Biochemist: What are the two sequences?

Structural biologist: The target is the XisI protein from Thiothrix subterranea: METPVAFYQRCIKQILSKYGTLKTDDSETELIFDDERMRYLVMWLGWRGHKRIHECAIHIDIVDEQIVIQWNDTEELLDETLMEMGVPKTAICLGTIPPEFRAATLPEESSLYQKAA

The starting binder is a nanobody: QVQLQESGGGLVQPGGSLRLSCAASGTGATGNGKGWYRQAPGKERELVASITSSDITVYAESVEGRFTISRDNVKNTLYLQMNSLKPEDTAMYYCRDFKYESWGQGTQVTVSS

Folding the sequences together gives this model.
């Protein structure tokens, strides 16, 4: 049986892999998957004239069995996509919201999101 | 925490133009990547155009060449210039902030003769 963390890692890598072949005239993506430290990134790398393009598009961590969305500078609806794949909403945290605002913006863990079986 | 307010929708004839605005306010609103999405009745919400914090833009195939996304970081406002409008562009248009995953309430665009 796949553990919750192993399931989350698989879901995250599946979502981010769709960005693995993207290119523009002056940049391309690089996927960085570190399963041991549970860090998953999509980077834009390239050159615009003499300026180096080195930018994070998506950064997701798994911390204490939760998916933490540390950065999203893309059109991808990360939390919605993860939930559609079967990740519980209570396992997803927006790391871009300051801690003092989180209690007001995220639902508490609820049995409404757990299956009866 | 970002609040978004769309404006500029309305009724327009085919071939016409509209310019949508999305005013962003709140802590951390400046410079974030943002996008325009739309939802027609009975259809799922779809991306129209997006712009990253570093000005990389993406357009839906159906609007490429006709719509232009831009922003003014001084006014903290996202724009969508819509030219050569078609009846299939009729929808509720929404602004989204990527960093906080915040949505506006939407502005209606209706293209009909």
């Amino acid at each position: 049986m796949e553990t919750p963390v192993a399931f989350y890692q698989r879901c995250i890598k599946q979502i981010l892999s769709k960005y693995g072949t993207l290119k523009t005239d002056d940049s391309e993506t690089e996927l960085i998957f570190d399963d041991e430290r549970m860090r998953y990134l999509v980077m834009w790398l390239g050159w615009r004239g003499h300026k180096r393009i080195h930018e994070c598009a998506i950064h997701i961590d798994i911390v204490d069995e939760q998916i933490v969305i540390q950065w999203n500078d893309t059109e991808e609806l990360l939390d919605e996509t993860l939930m559609e794949m079967g990740v519980p909403k209570t396992a997803i945290c927006l790391g871009t919201i300051p801690p003092e605002f989180r209690a007001a913006t995220l639902p508490e863990e609820s049995s409404l999101y757990q299956k009866a079986a | 925490q970002v609040q978004l307010q769309e404006s500029g929708g309305g009724l327009v004839q085919p071939g016409g133009s509209l310019r949508l605005s999305c005013a962003a306010s709140g802590t951390g609103a400046t410079g974030n990547g943002k996008g325009w999405y739309r939802q027609a009745p009975g259809k799922e919400r779809e991306l129209v155009a997006s712009i990253t914090s570093s000005d990389i833009t993406v357009y839906a195939e159906s609007v490429e060449g006709r719509f232009t996304i831009s922003r003014d970081n001084v006014k903290n406002t996202l724009y969508l210039q819509m030219n050569s409008l078609k009846p299939e562009d009729t929808a509720m248009y929404y602004c989204r902030d990527f960093k906080y995953e915040s949505w506006g309430q939407g502005t209606q665009v209706t293209v009909s003769s």

Biochemist: And the site?

Structural biologist: It centres on the target's acidic loop from Asp73 to Leu77, with Trp44, Glu55 and Leu94 on nearby strands. The nanobody, numbered sequentially along its chain, meets it with CDR2, CDR3 and framework residues. Nothing here is assayed; all structures and effects on binding are model predictions.

Biochemist: Take S53G/R96A. Ser53 in CDR2 hydrogen-bonds to the target's Asp73. Arg96 in CDR3 bonds to the target's backbone at Glu75 and Glu76 and rests against Leu77. How is predicted binding affected?

Structural biologist: Negatively. The complex has no reliable placement. Both edits remove hydrogen-bonding side chains, so either could be responsible.

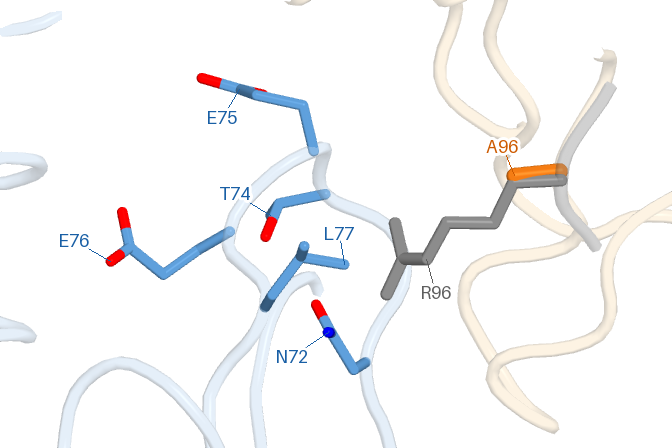
R96A beside the target's Glu75, Glu76 and Leu77, with the old side chain gray, the new one orange and target residues blue. In every panel, a dashed line is a polar contact in that particular model; the discussion ignores those that don't recur across predictions.

Biochemist: What does S53P alone do to predicted binding? It replaces that same serine at the target's Asp73.

Structural biologist: Negative. The model cannot place the binder confidently. Proline has neither a hydroxyl nor a backbone NH, so it probably cannot preserve the bonds to Asp73.

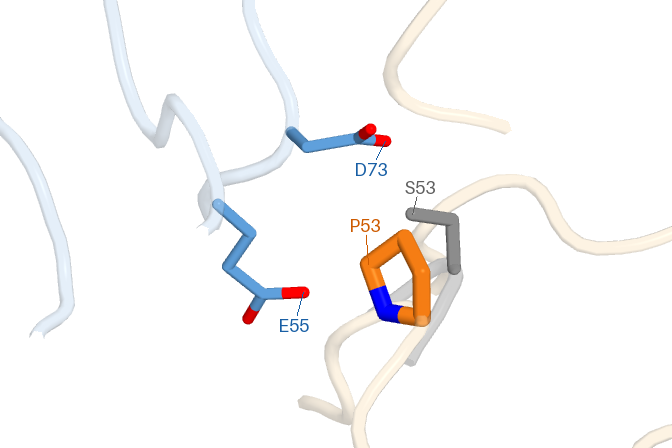
S53P beside the target's Glu55 and Asp73.

Biochemist: Phe98 in CDR3 lies against the target's Asp73, Thr74 and Glu75. Is binding predicted to be enhanced by F98Y?

Structural biologist: No, diminished, and the pose is uncertain. The added hydroxyl may be hard to accommodate against that loop.

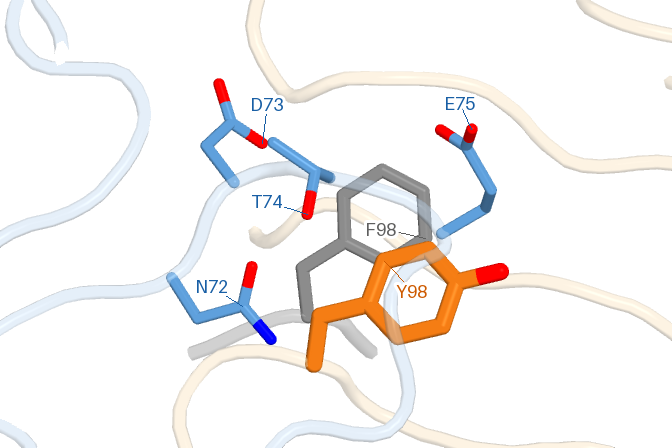
F98Y beside the target's Asp73, Thr74 and Glu75.

Biochemist: Ile56 in CDR2 leans on the target's Trp44, and Arg96 holds the acidic loop's backbone. How does I56V/R96N affect modelled binding?

Structural biologist: Negatively, with no trustworthy pose. Both replacements are shorter and may fall short of their partners, but their effects can't be separated.

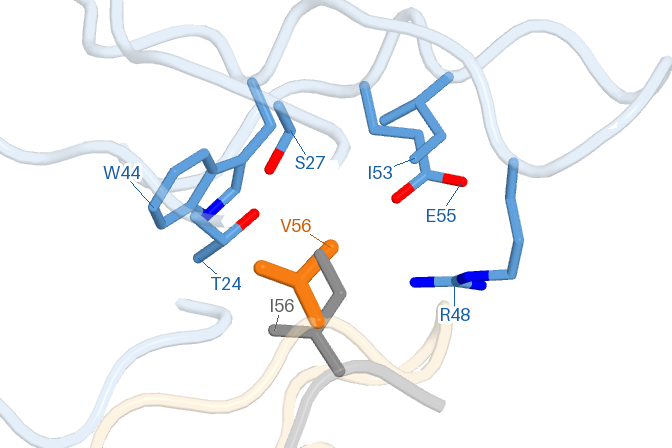
I56V beside the target's Trp44, Arg48 and Glu55.

Biochemist: Lys99 in CDR3 touches the target's Trp71 and Thr96, bonding to the latter through its backbone. What is the computed effect of K99Y?

Structural biologist: Negative. No clear binding arrangement emerges. A rigid ring may fit less well than a flexible chain, though the contacts don't settle it.

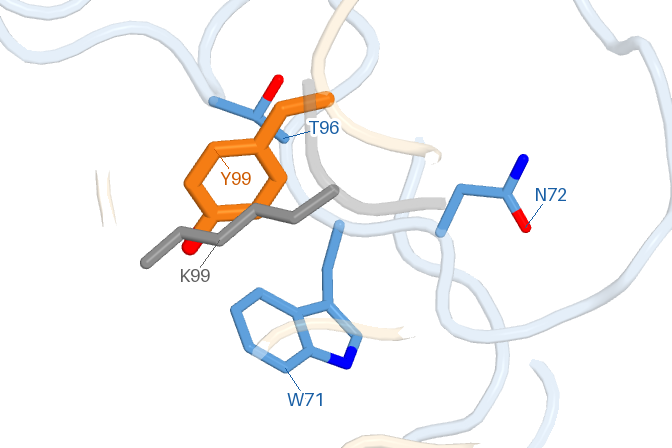
K99Y beside the target's Trp71, Asn72 and Thr96.

Biochemist: Glu101 in CDR3 touches the target's Leu94 and sits near Asp79, a like charge. Does E101K enhance predicted binding?

Structural biologist: No, it diminishes it, leaving the placement doubtful. Reversing the charge ought to relieve repulsion, so charge alone doesn't explain this result.

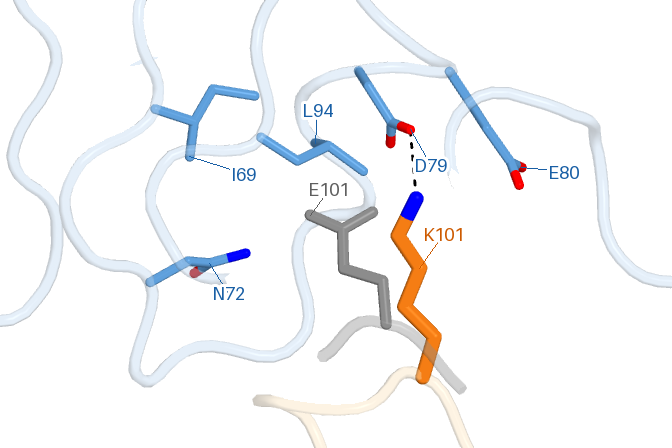
E101K beside the target's Asn72, Asp79 and Leu94.

Biochemist: In T52I/F98L/E101T, CDR2's Thr52 starts against the target's Asp73, Phe98 against Asp73 to Glu75, and Glu101 against Leu94. How is expected binding affected?

Structural biologist: Negatively, again without a dependable pose. Isoleucine and leucine offer the acidic loop no polar groups, which may contribute, but no single edit can be blamed.

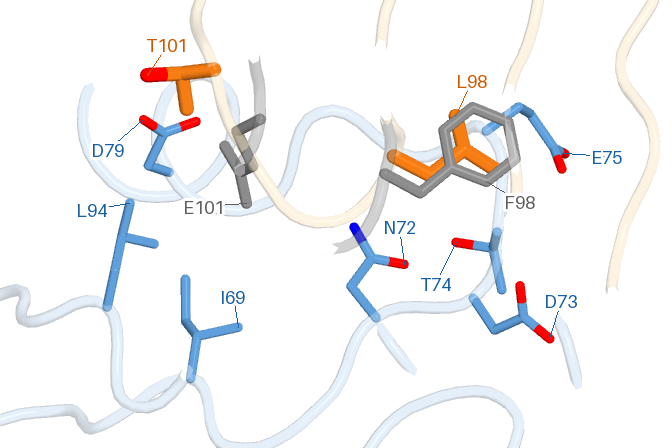
F98L and E101T, laid onto the earlier design's pose, beside the target's Asp73, Glu75, Asp79 and Leu94.

Biochemist: Gly33 in CDR1 only grazes the target's Asp73, which Phe98 also touches. What is the predicted effect of G33Y/F98V?

Structural biologist: Negative. The model finds no convincing placement. Tyrosine might crowd the loop, or valine might cover too little of it. The starting sequence remains the best design so far.

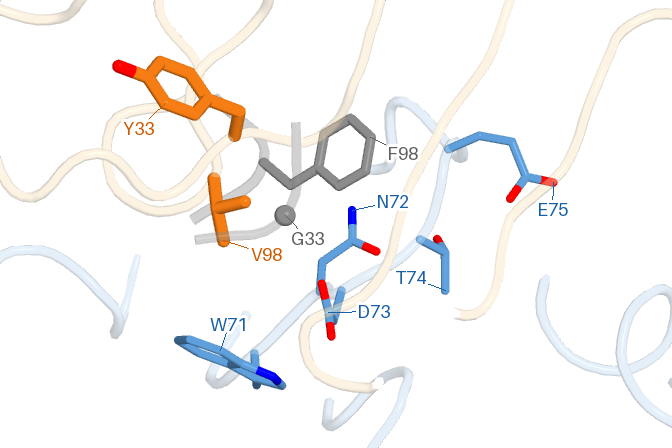
G33Y and F98V beside the target's Asp73, Thr74 and Glu75.

Biochemist: Thr52 sits against the target's Asp73 and Ile56 against Trp44. Is modelled binding enhanced by T52N/I56K?

Structural biologist: Yes, enhanced, and both edits are carried forward. Asn52 and Lys56 keep those same partners. The binder's Glu101 now touches the target's Asp79, while its Arg96 loses the bond to Glu76. Lysine may suit an acidic target while its long chain still covers tryptophan, but the contacts don't clearly explain the gain.

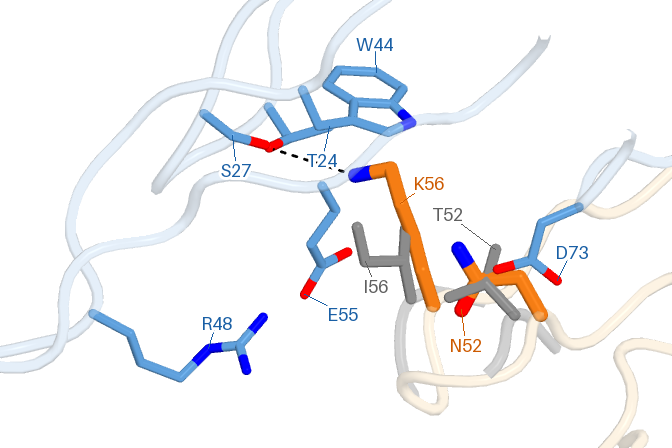
T52N and I56K beside the target's Thr24, Trp44 and Asp73.

Biochemist: On that design, F98H replaces the phenyl ring lying along the target's Asp73 to Glu75. How is predicted binding affected?

Structural biologist: Positively, making this the best design so far. His98 stays against the target's Thr74 and Glu75 and adds a hydrogen bond to the Thr74 backbone. The binder's Tyr100 also gains contact with the target's Thr96. A compact ring with its own polar atoms seems to suit this loop better than phenylalanine or the longer tyrosine.

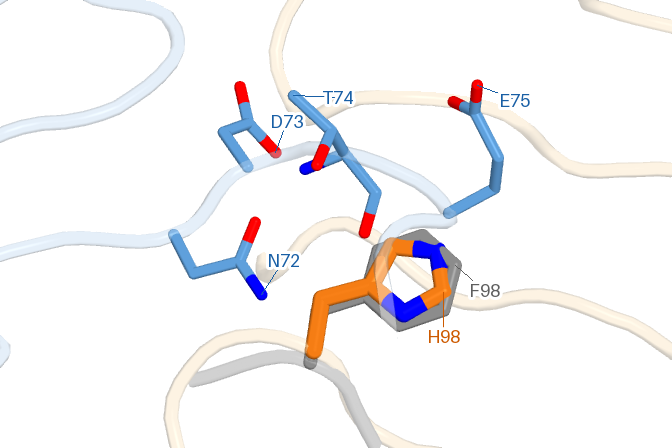
F98H beside the target's Asp73, Thr74 and Glu75.

Biochemist: In CDR2, Ser53 bonds to the target's Asp73 and Ser54 to Glu55. In CDR3, Tyr100 touches the target's Thr96. What is the computed effect of S53R/S54L/Y100W?

Structural biologist: Strongly positive, and all three edits are kept. Arg53 retains the backbone bond to the target's Asp73 and forms a salt bridge with Glu55. Leu54 nestles against the target's Trp44, Ile53 and Glu55, and its backbone bonds to Arg48. Trp100 lies on the target's Ile97 and Pro98.

Elsewhere, new hydrogen bonds join the binder's Lys56, Arg96 and His98 to the target's Thr24, Thr74 backbone and Asp73, respectively, while Lys99 stops packing on Thr96. Charge pairing and extra hydrophobic burial plausibly both help, but this design can't apportion the credit.

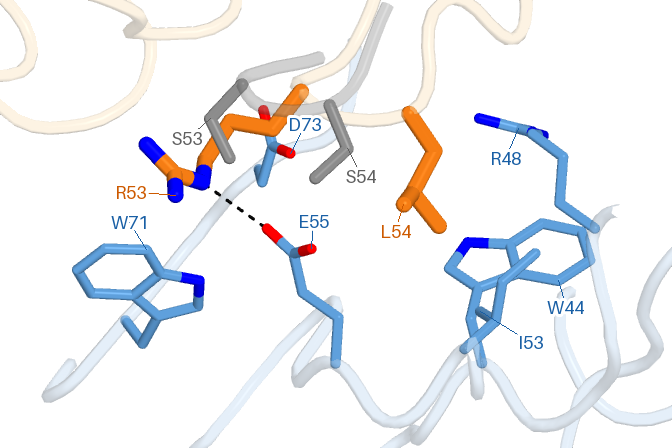
S53R and S54L beside the target's Trp44, Arg48, Ile53, Glu55 and Asp73.

Biochemist: Arg53 now pairs with the target's Glu55, and His98 bonds to Asp73 and Thr74. Is binding expected to be enhanced by R53Q/H98Y?

Structural biologist: No, greatly diminished. Gln53 keeps the backbone bond to the target's Asp73 but loses Glu55. Tyr98 lies along the loop without histidine's hydrogen bonds. The binder's Arg96 and Glu101 also lose bonds to the target's Thr74 and Asn72. Both edits probably erode the polar network.

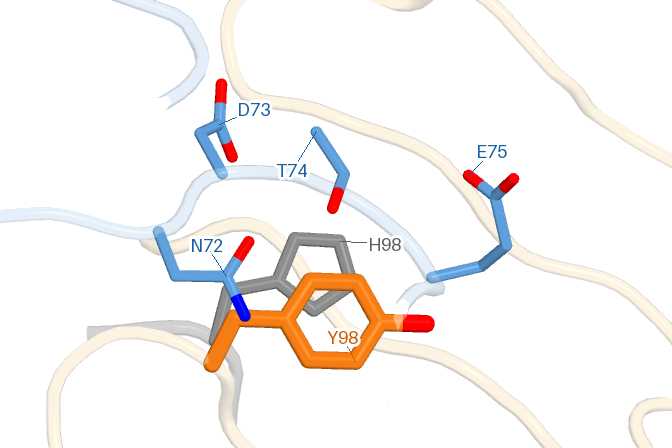
H98Y beside the target's Asp73, Thr74 and Glu75.

Biochemist: Ser50 in CDR2 touches the target's Glu75, Arg53 pairs with Glu55, and Arg96 contacts Thr74 and Leu77. How does S50W/R53K/R96K affect predicted binding?

Structural biologist: Negatively. Lys53 preserves the salt bridge and Trp50 spreads over the target's Asp73 to Glu75, but Lys96 holds no lasting contact and the pose shifts. The binder's Gly33 gains a backbone bond to Asp73, while His98 moves toward the target's Asn72, losing its Asp73 bond and its packing on Asp73 and Thr74. Tryptophan's bulk or the missing arginine at 96 may unsettle the fit.

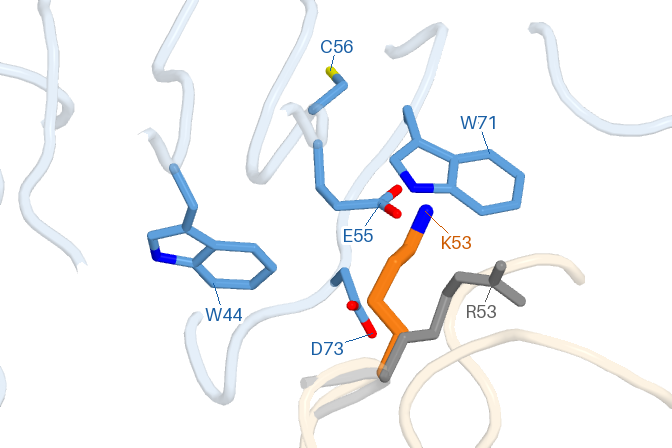
R53K beside the target's Trp44, Glu55 and Asp73.

Biochemist: Gly33 makes only glancing contact with the target's Asp73, and Ser50 rests on Glu75. What does G33L/S50G do to modelled binding or two?

Structural biologist: Strongly negative, with no credible pose. Leucine may need more room than position 33 offers, and glycine at 50 removes a contacting side chain. Either could matter.

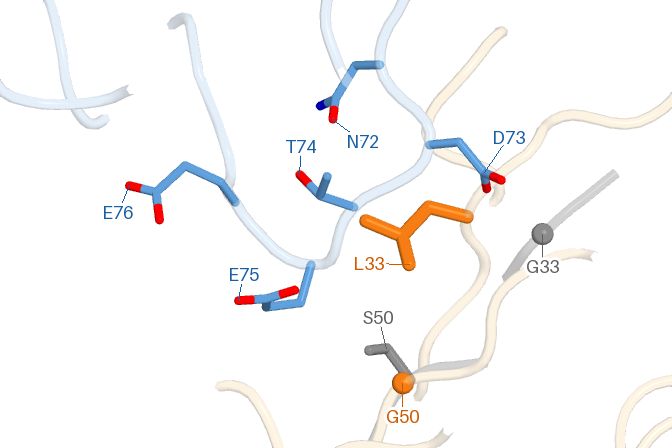
G33L and S50G, laid onto the earlier design's pose, beside the target's Asp73, Thr74 and Glu75.

Biochemist: R53Y alone replaces the arginine spanning the target's Glu55 and Asp73. Is predicted binding enhanced?

Structural biologist: No, sharply diminished. Tyr53 still touches Glu55 and keeps the backbone bond to Asp73, but the salt bridge is gone. The binder's Asn52 loses Asp73, and His98 loses its bond to the target's Thr74. Since this edit stands alone, it shows that arginine matters here, probably through its charge and reach.

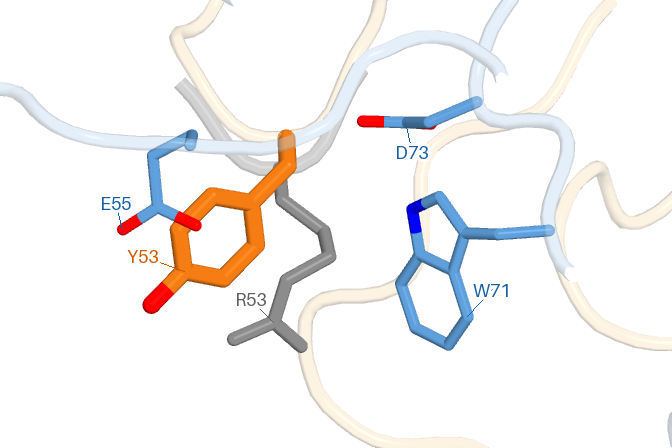
R53Y beside the target's Glu55, Trp71 and Asp73.

Biochemist: Leu54 covers the target's Trp44, Ile53 and Glu55. Glu101 bonds to the target's Asn72 and touches Leu94. How is computed binding affected by L54G/E101D?

Structural biologist: Very negatively. Gly54 merely brushes Glu55, and Asp101 loses Asn72 and Leu94 while staying near the target's like-charged Asp79. The binder's Arg53 loses its salt bridge and Ser50 its contact with Glu75, although Lys56 moves clear of the target's Arg48. Both replacements seem too short to preserve the fit.

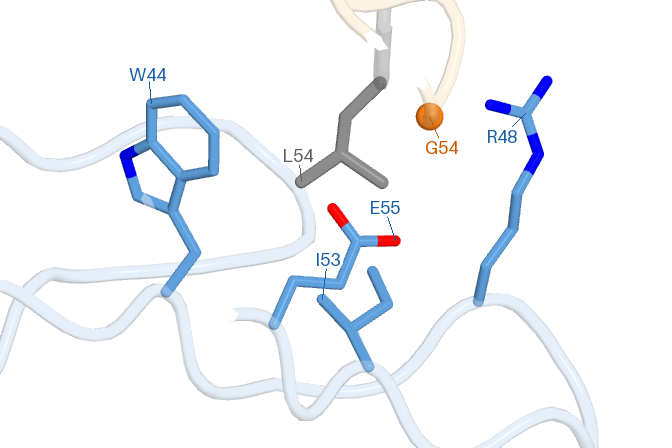
L54G beside the target's Trp44, Arg48, Ile53 and Glu55.

Biochemist: Gly33 skims the target's Asp73, while Arg96 bonds to the Thr74 backbone and touches Leu77. What is the predicted effect of G33K/R96T?

Structural biologist: Strongly negative, and the placement is unreliable. Lysine's charge looks suitable for this loop, but it may crowd the interface, and threonine lacks arginine's reach. Neither edit is isolated.

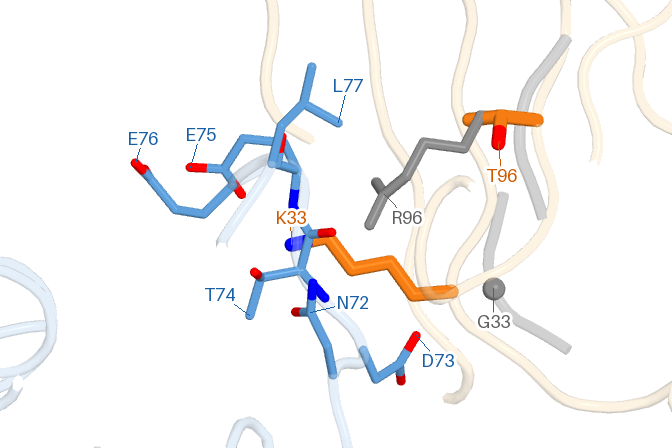
G33K and R96T, laid onto the earlier design's pose, beside the target's Asp73, Thr74 and Leu77.

Biochemist: Which design is best overall?

Structural biologist: The one carrying T52N/S53R/S54L/I56K/F98H/Y100W. It has a confidently modelled interface and is predicted to bind far better than the start: QVQLQESGGGLVQPGGSLRLSCAASGTGATGNGKGWYRQAPGKERELVASINRLDKTVYAESVEGRFTISRDNVKNTLYLQMNSLKPEDTAMYYCRDHKWESWGQGTQVTVSS

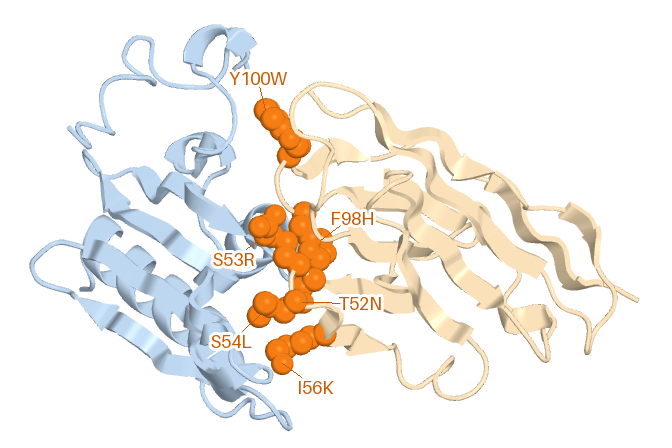
The whole final complex, with the target pale blue, the binder pale orange and side chains that differ from the start as orange spheres.

Biochemist: What does this target want from a binder?

Structural biologist: The predictions favor positive and hydrogen-bonding side chains at its acidic centre, with hydrophobic cover on either side. Single edits give the clearest support to the binder's Arg53, paired with the target's Glu55, and His98, bonded to Asp73 and Thr74. Leu54 covers the target's Trp44 and Ile53, and Trp100 covers Ile97 and Pro98. Asn52 touches the target's Asp73, while Lys56 ends up bonding to Thr24 and Ser27 and pairing with Asp26. Those four binder residues are supported only in combination.

The predictions also favor keeping the binder's Arg96 against the target's loop backbone, Lys99 against Trp71, and Glu101 bonded to Asn72 despite nearby Asp79. In the unedited framework, Tyr37, Leu47 and Trp103 hold the target's Glu75 and Leu77, and Arg45 pairs with Glu80.

They disfavor proline or tyrosine at binder position 53, tyrosine at 98 or 99, and lysine at 101. Enlarging Gly33, replacing Ser50 or Arg96, and shortening Leu54 or Glu101 also look risky, though those edits always come with others.